The starting design was a nanobody (VHH) of 120 residues, directed against a putative Fis-like DNA-binding protein from Gammaproteobacteria, or possibly one domain of it.

Target sequence: MKKKRKISNLNNNSLSRAIKEETMSYINKMNGEGVDNLYSLFVNETEKTLISTVLGYHKGNVTKTASYLGINRGTLIKRIKEYDIS

Starting nanobody: QVQLQESGGGLVQAGGSLRLSCAASGRTSSIYLVAWFRQTPGKEREFVAAITWSGGTTLYADSVKGRLTISRGNAKNTVSLQMNVLKPDDTAVYYCAADTSRSSRGYEYWGQGTQVTVSS

Computed backbone of the complex, before any changes:
Amino acid sequence: MKKKRKISNLNNNSLSRAIKEETMSYINKMNGEGVDNLYSLFVNETEKTLISTVLGYHKGNVTKTASYLGINRGTLIKRIKEYDIS
Amino acid sequence: QVQLQESGGGLVQAGGSLRLSCAASGRTSSIYLVAWFRQTPGKEREFVAAITWSGGTTLYADSVKGRLTISRGNAKNTVSLQMNVLKPDDTAVYYCAADTSRSSRGYEYWGQGTQVTVSS
């Protein structure tokens, strides 16, 4: 995939570029076929990775992780279980 | 290094079923997505279905939705493709592929393929 960033005063931020690249990666992995469920595939992987990263940063402390993410602690526990995060 | 081996192909009459299996070995903890593709001679490889290694998310090509089911297999490090109500158009070599990089544009590892032949 060729580089998408243009040199300009209105540069895409690094997160937007990463999201675009990963979205195109998923589309390419489907070989251009019409498919279902791409939304869930992308969103679930993104949420799992975000939670895993912040949980790792806080050395497994669920309370600090929930506060840092700005979400309810009970919700975080549910997501950790759903995504099987260690 | 991941190695993939497909099995379960064969000859079946239209309306019948087959269960394909893909066994992974090597650094299987690095796998994040497994997919099935199929190919007939003279045509490009066609996406069929994919599953996350965790087993939590599946997706299907529109052409097979409702007839084929991808799941984690009963044996460790396997992925299954249950194929029901088979049609002659499903005749192809079926390939298992694994993606071990979240930033990859494709699949790094491929099996050798298993032939599925559906007779009318």
């Amino acid at each position: 995939m060729k580089k998408k960033r243009k040199i300009s005063n209105l540069n895409n931020n690094s997160l937007s570029r990463a999201i675009k690249e990963e979205t195109m990666s998923y589309i390419n992995k489907m070989n251009g076929e019409g498919v279902d469920n791409l939304y869930s595939l992308f969103v679930n992987e993104t949420e799992k990775t975000l939670i895993s990263t912040v949980l790792g940063y806080h050395k497994g402390n669920v309370t600090k992780t929930a506060s840092y993410l700005g979400i309810n602690r009970g919700t975080l526990i549910k997501r950790i279980k759903e995504y099987d995060i260690s | 290094q991941v190695q993939l081996q497909e099995s379960g192909g064969g000859l079946v009459q239209a309306g019948g079923s087959l269960r394909l299996s893909c066994a992974a070995s090597g650094r299987t903890s690095s796998i994040y997505l497994v997919a099935w593709f199929r190919q007939t001679p003279g045509k490009e490889r066609e996406f069929v279905a994919a599953i996350t290694w965790s087993g939590g998310t599946t997706l299907y090509a529109d052409s097979v939705k409702g007839r084929l089911t991808i799941s984690r297999g009963n044996a460790k490090n396997t992925v299954s493709l249950q194929m029901n109500v088979l049609k002659p158009d499903d005749t192809a070599v079926y390939y298992c592929a694994a993606d071990t990089s979240r930033s990859s544009r494709g699949y790094e590892y491929w099996g050798q393929g298993t032939q599925v032949t559906v007779s009318s």

Residues are numbered sequentially along each chain, not by an antibody scheme. All structures were computed, and each change in binding reflects how a structure prediction model rated the variant's interface, not a measurement.

The nanobody engaged the target through both its loops and its framework. Framework residues Phe37, Arg45, Phe47, Tyr60, Asp62 and Lys65 lay along the target loop from Asn31 to Asp36. In CDR2, Thr57 and Leu59 rested on target Leu41, with Leu59 also covering target Met30, Val35 and Asn37. Tyr32 of CDR1 met target Tyr26 and Glu45, while Asp99 and Tyr107 of CDR3 held target Lys29. This design served as the first parent sequence.

## Round 1: S101D

The substitution S101D was predicted to be harmless. Neither serine nor aspartate at this CDR3 position made steady contact with the target, so the added charge presumably had nothing to act on. The parent sequence was retained.

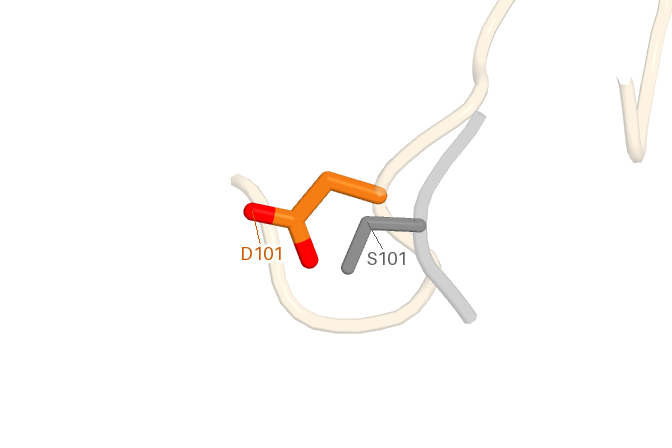
S101D, with the old side chain gray and the new one orange; target residues, blue in these close-ups, are too distant to appear here. Here and below, any dashes link polar atoms that lie close in one sampled model; the discussion ignores those that don't recur across predictions.

## Round 2: T57G/Y107L

T57G/Y107L was expected to hurt and was dropped. The variant could not be placed confidently on the target. Glycine removed the CDR2 side chain that had rested on target Leu41, and leucine lacked the ring and hydroxyl with which Tyr107 had held target Lys29. Either loss could have been responsible.

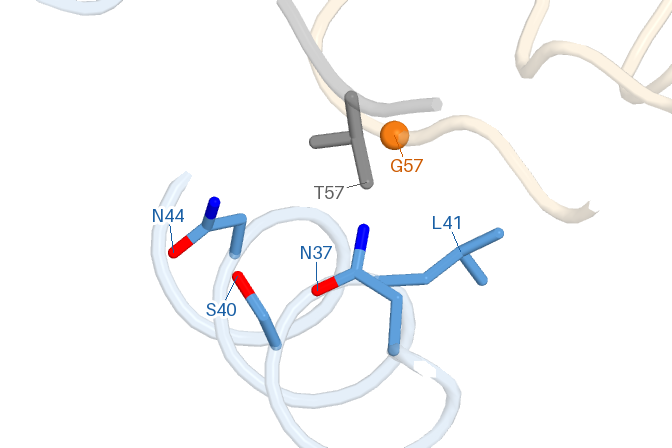
T57G beside target Asn37, Ser40, Leu41 and Asn44.

## Round 3: L59V

Shortening a CDR2 side chain with L59V was predicted to be helpful, and the variant became the parent sequence. Valine kept leucine's hydrophobic contacts with target Met30, Val35 and Leu41 but no longer reached Asn37, while binder Tyr60 gained packing against target Asp36. These small shifts did not clearly explain the gain.

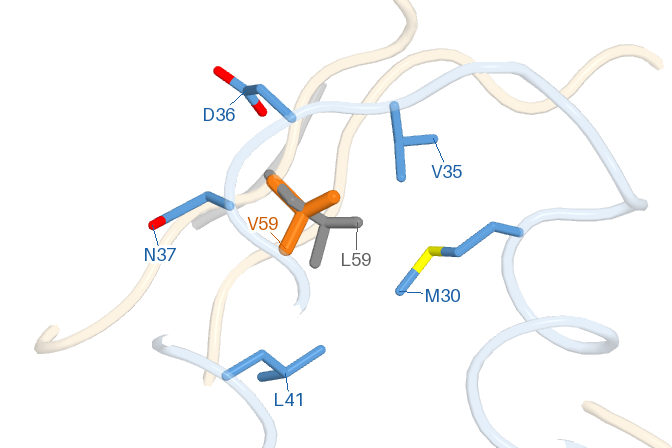
L59V among target Met30, Val35, Asp36, Asn37 and Leu41.

## Round 4: S103F/Y107R

The CDR3 pair S103F/Y107R was predicted to be harmful and was not kept. No reliable binding mode emerged. In the parent sequence, the backbone of Ser103 had hydrogen-bonded to target Ser25 and Lys29, and Tyr107 had lain against that lysine. A bulky phenylalanine might have displaced the loop, or arginine might have repelled the lysine.

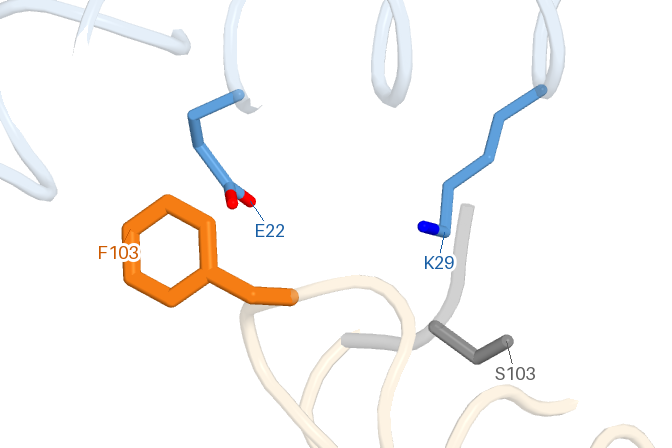
S103F near target Glu22 and Lys29, with the variant laid onto the earlier design's pose.

## Round 5: S104Y

S104Y was expected neither to help nor to hurt. Like the serine before it, the CDR3 tyrosine packed against target Ser25, and it added a backbone hydrogen bond to that residue. There appeared to be room for a ring but no reward for it, and the parent sequence stood.

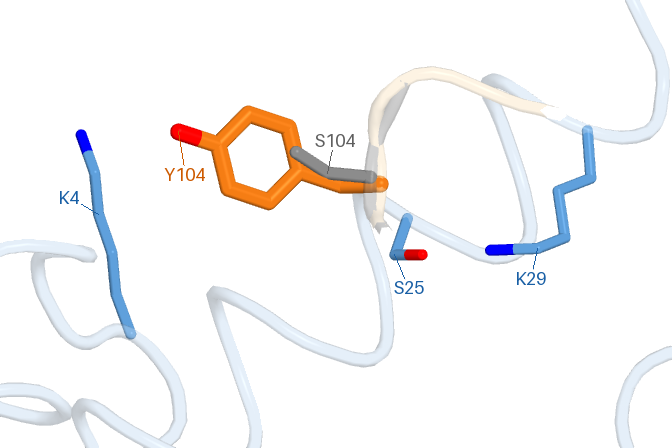
S104Y with target Lys4, Ser25 and Lys29.

## Round 6: L33F/Y107D

Combining L33F with Y107D was expected to hurt, and both were discarded. The position of the nanobody became uncertain. Leu33 in CDR1 had only grazed target Lys29 and Leu41. Aspartate at 107 could in principle pair with that lysine, but it offered none of tyrosine's aromatic surface. That loss could not be separated from possible crowding by binder Phe33.

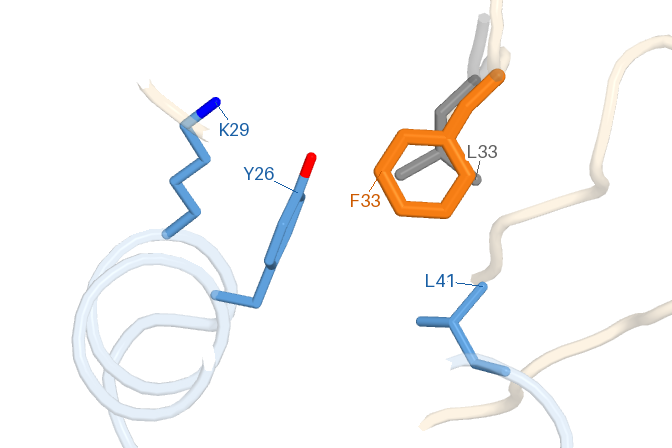
L33F near target Tyr26, Lys29 and Leu41.

## Round 7: D99E

The conservative substitution D99E was predicted to be neutral. Glutamate preserved the packing and salt bridge with target Lys29, suggesting that either acid could serve. Elsewhere in CDR3, Arg105 came to rest on target Ser25 and Arg102 lost a salt bridge to target Glu45. Aspartate stayed in the parent sequence.

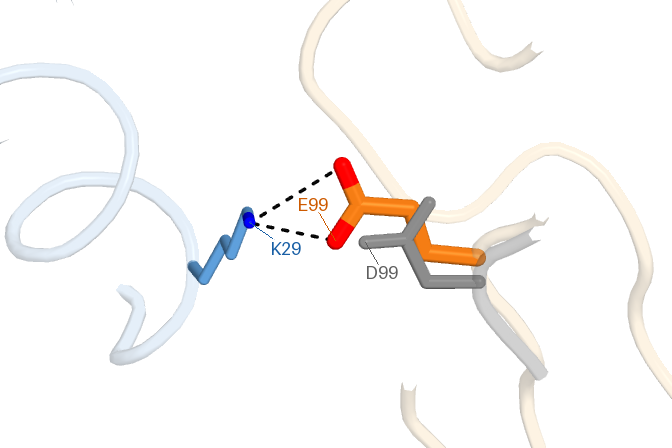
D99E beside target Lys29.

## Round 8: Y32K/G55T

Y32K/G55T was expected to help and was carried forward. In CDR1, lysine gave up the contacts of Tyr32 with target Tyr26 and Glu45, and binder Arg102 also lost its salt bridge to Glu45. In CDR2, however, where Gly55 had made no steady contact, threonine packed against target Asn44, Glu45, Lys48 and Tyr83 and hydrogen-bonded to Glu45. Binder Thr52 also gained packing on target Leu41 and Glu45 and a hydrogen bond to the latter.

The closer fit of CDR2 to this helix plausibly outweighed the losses, although neither substitution was tested alone.

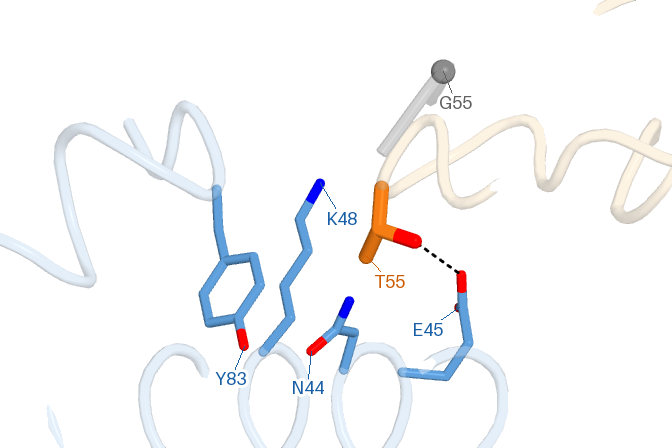
G55T against target Asn44, Glu45, Lys48 and Tyr83, with the old binder laid onto the new pose.

## Round 9: T57R/R105N

T57R/R105N was predicted to be very harmful, leaving the parent sequence unchanged. The model found no convincing placement. Thr57 had by now packed on target Ser40 and Leu41 and hydrogen-bonded to Asn44, whereas Arg105 in CDR3 only brushed target Asn28 and Lys29. A long, charged arginine in the close-fitting CDR2 site seemed the likelier cause.

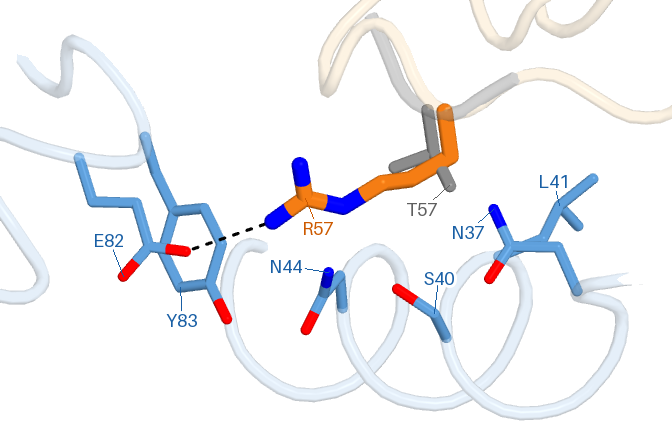
T57R with target Asn37, Ser40, Leu41, Asn44, Glu82 and Tyr83.

## Round 10: T52S/T100V

The pair T52S/T100V was predicted to be helpful and gave the next parent sequence. Serine retained the hydrogen bond to target Glu45 but shed threonine's packing on Leu41 and Glu45. Position 100 in CDR3 made no steady contact with either side chain. Binder Phe37 regained packing on target Asn31, while binder Thr55 lost its hydrogen bond to Glu45. The contacts left the source of the improvement unclear.

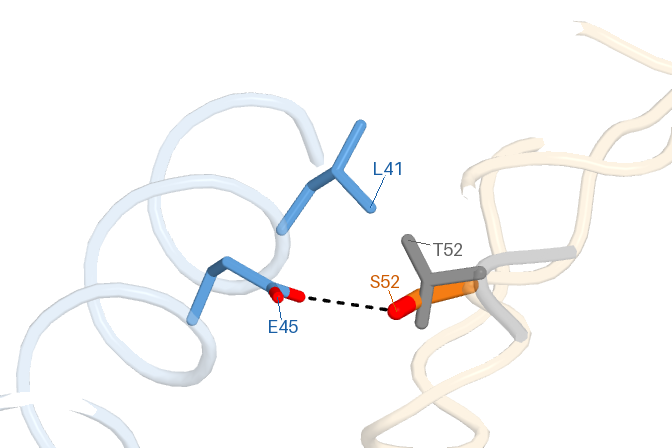
T52S beside target Leu41 and Glu45.

## Round 11: L33V/S104A

L33V/S104A was expected to hurt considerably and was rejected. Leu33 had packed on target Lys29, but the shorter valine merely grazed target Tyr26. Position 104 remained peripheral, near target Ser25. Framework residues Phe37 and Phe47 lost their packing on target Asn31 and Glu33, respectively, suggesting that the pair had shifted the nanobody away from that loop.

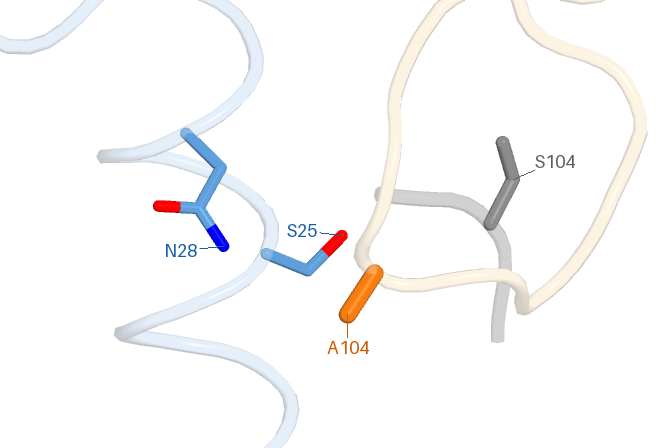
S104A near target Ser25 and Asn28, with the old binder laid onto the new pose.

## Round 12: V59L

Restoring leucine with V59L was predicted to be harmless. It still covered target Met30, Val35 and Leu41, exchanging Asn37 for Asp36 and Leu38, while binder Thr55 lost contact with target Tyr83. The earlier advantage of valine thus seemed to depend on the surrounding sequence. Valine was nevertheless retained.

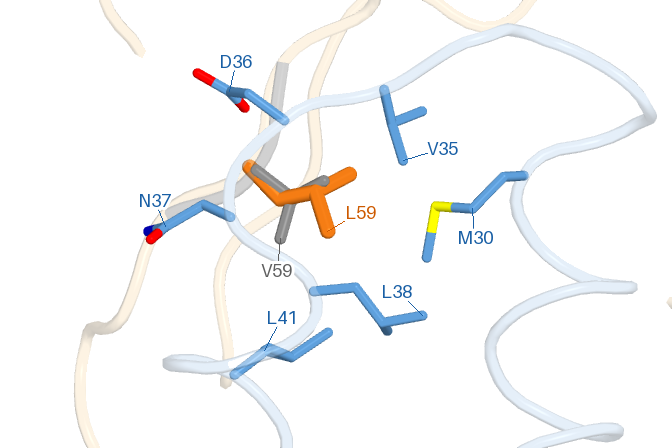
V59L among target Met30, Val35, Asp36, Asn37, Leu38 and Leu41.

## Round 13: S29D

In CDR1, S29D was expected to make little difference and was not adopted. Neither side chain engaged the target steadily. Binder Ser104 gained a backbone hydrogen bond to target Ser25, with no evident benefit.

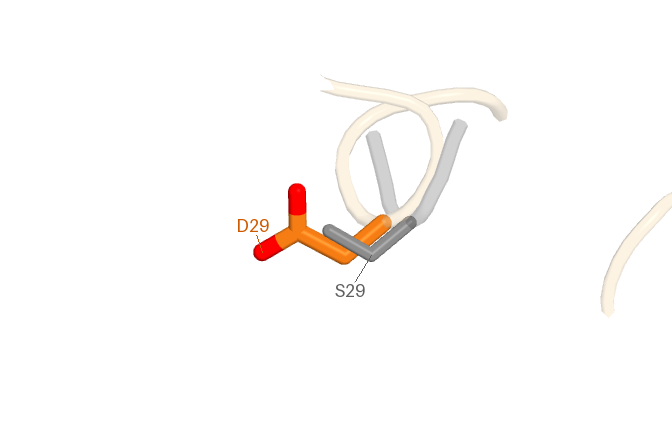
S29D, with no target residue close enough to be drawn.

## Round 14: R105T

Removing a CDR3 charge through R105T was predicted to be harmless. Neither arginine nor threonine had a steady partner on the target, which suggested that the charge was dispensable. The parent sequence was kept.

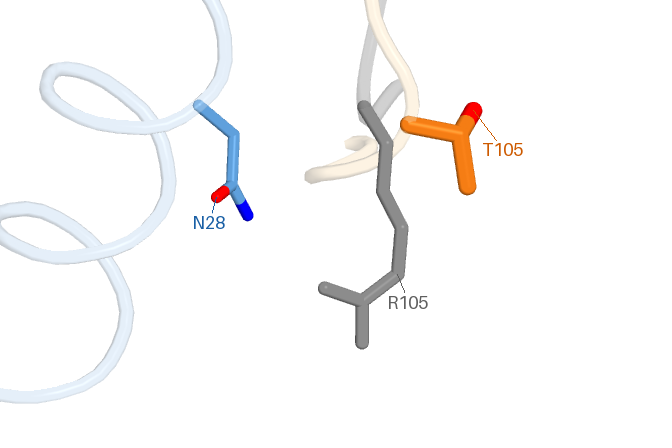
R105T near target Asn28.

## Round 15: S52D/V59A

S52D/V59A was predicted to be severely harmful and was set aside. The complex had no dependable modelled arrangement. Aspartate replaced a hydroxyl bonded to target Glu45 with a like charge, and alanine offered less hydrophobic surface to target Met30, Val35 and Leu41. Repulsion, lost packing or both could have accounted for the result.

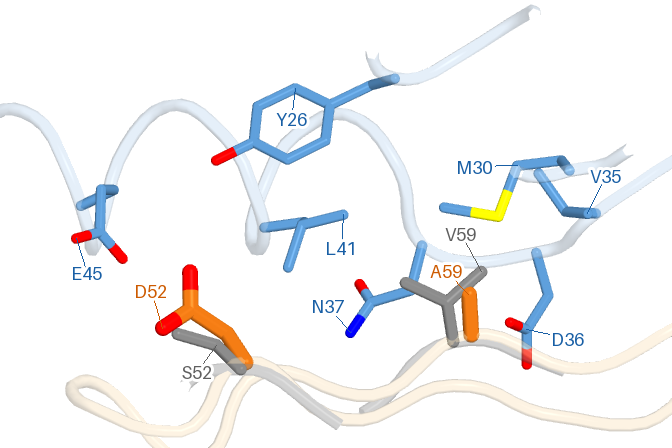
S52D/V59A with target Tyr26, Met30, Val35, Asp36, Asn37, Leu41 and Glu45, the variant laid onto the earlier design's pose.

## Round 16: V59L/R105P

Together, V59L/R105P was expected to be neutral, so the parent sequence remained. Leucine kept target Met30 and Val35, trading Asn37 and Leu41 for Asp36 and Leu38. Proline lightly touched target Asn28 and Lys29, and binder Gly106 gained a backbone hydrogen bond to Lys29. Both positions again appeared to allow some variation.

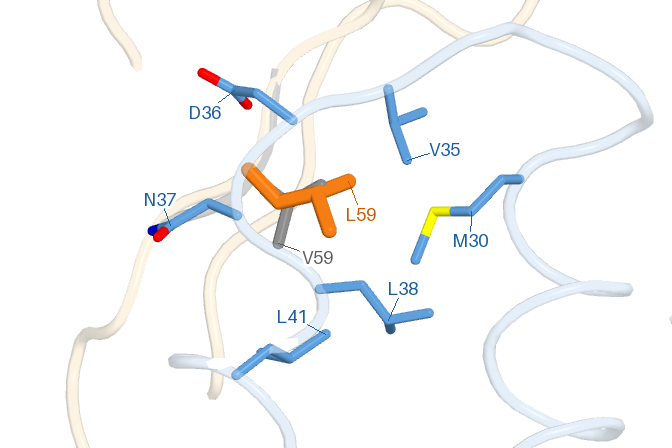
V59L beside target Met30, Val35, Asp36, Asn37, Leu38 and Leu41.

## Round 17: T57W/T58N

The adjacent substitutions T57W/T58N were expected to hurt badly and were not retained. Tryptophan preserved contacts with target Ser40, Leu41 and Asn44, and asparagine kept the backbone hydrogen bond to target Asn37. However, binder Thr55 lost its packing on target Asn44, and binder Val59 on target Val35. The large ring may have unsettled its CDR2 neighbours, though these losses only partly explained so large an effect.

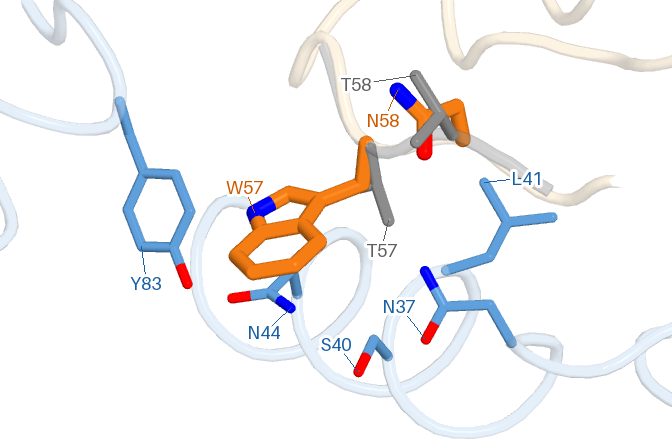
T57W/T58N against target Asn37, Ser40, Leu41, Asn44 and Tyr83.

## Round 18: S52N/S104R

S52N/S104R was predicted to be harmful and was dropped. Asparagine lost the hydrogen bond of Ser52 to target Glu45, and binder Ser54 lost its own bond to Glu45 while gaining one to target Lys48. Arginine at 104 made no steady contact where serine had made only slight ones. Weaker engagement of Glu45 was the more plausible explanation.

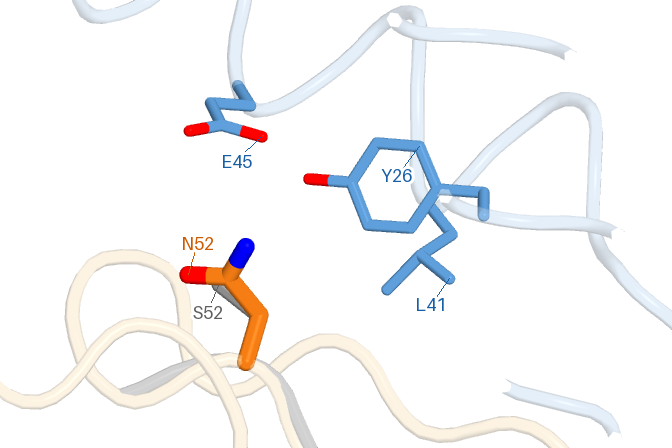
S52N near target Tyr26, Leu41 and Glu45.

## Round 19: S54K/T57S

The CDR2 pair S54K/T57S was expected to hurt greatly and was not carried forward. Despite its complementary charge, lysine did not replace the hydrogen bond from Ser54 to target Glu45, keeping only the backbone bond to target Lys48, whose side chain it may have repelled. Serine at 57 still met target Leu41 and Asn44 but lost Ser40. Either change could have contributed.

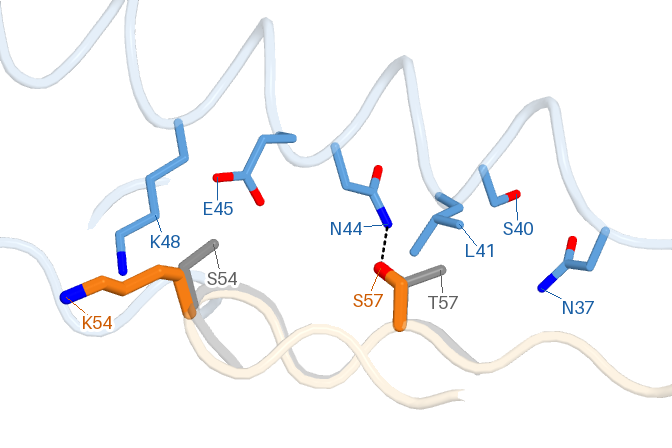
S54K/T57S with target Asn37, Ser40, Leu41, Asn44, Glu45 and Lys48.

## The final design and the target's preferences

The best design was the parent sequence established in round 10, carrying Y32K/T52S/G55T/L59V/T100V. It was predicted to bind far better than the starting nanobody, although its interface was modelled with only moderate confidence.

Final nanobody: QVQLQESGGGLVQAGGSLRLSCAASGRTSSIKLVAWFRQTPGKEREFVAAISWSTGTTVYADSVKGRLTISRGNAKNTVSLQMNVLKPDDTAVYYCAADVSRSSRGYEYWGQGTQVTVSS

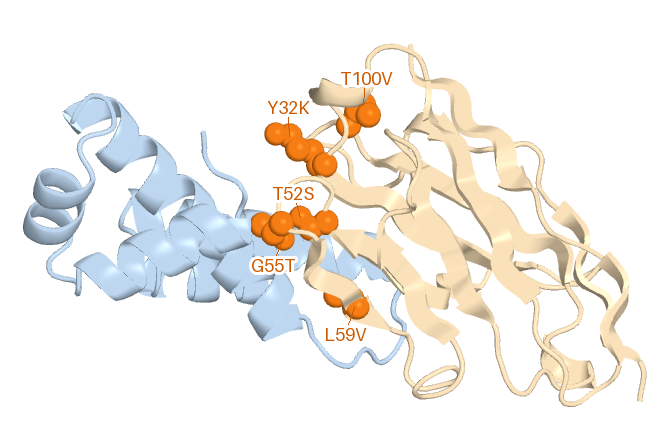
The final complex, with the target pale blue, the binder pale orange and side chains that differ from the start shown as orange spheres.

The predictions favored small hydroxyl side chains in CDR2 against the target helix from Ser40 to Lys48: serines at 52 and 54 to bond with Glu45, and threonines at 55 and 57 to pack around Asn44. The target's hydrophobic patch of Met30, Val35 and Leu41 suited valine or leucine at binder position 59. Target Lys29 was best served by an acid at 99, tyrosine at 107 and leucine at 33. Framework residues Phe37, Arg45, Phe47 and Asp62 held the adjoining target loop but were never varied. Binder positions 29, 101 and 105 tolerated the single substitutions tried, as did 104 with tyrosine.

The predictions disfavored variants that replaced Thr57, Tyr107 or Leu33, put charged or larger polar residues in place of Ser52 or Ser54, or cut position 59 back to alanine. Because each of those changes came paired with another, they indicated what to avoid without establishing the cost of any one substitution.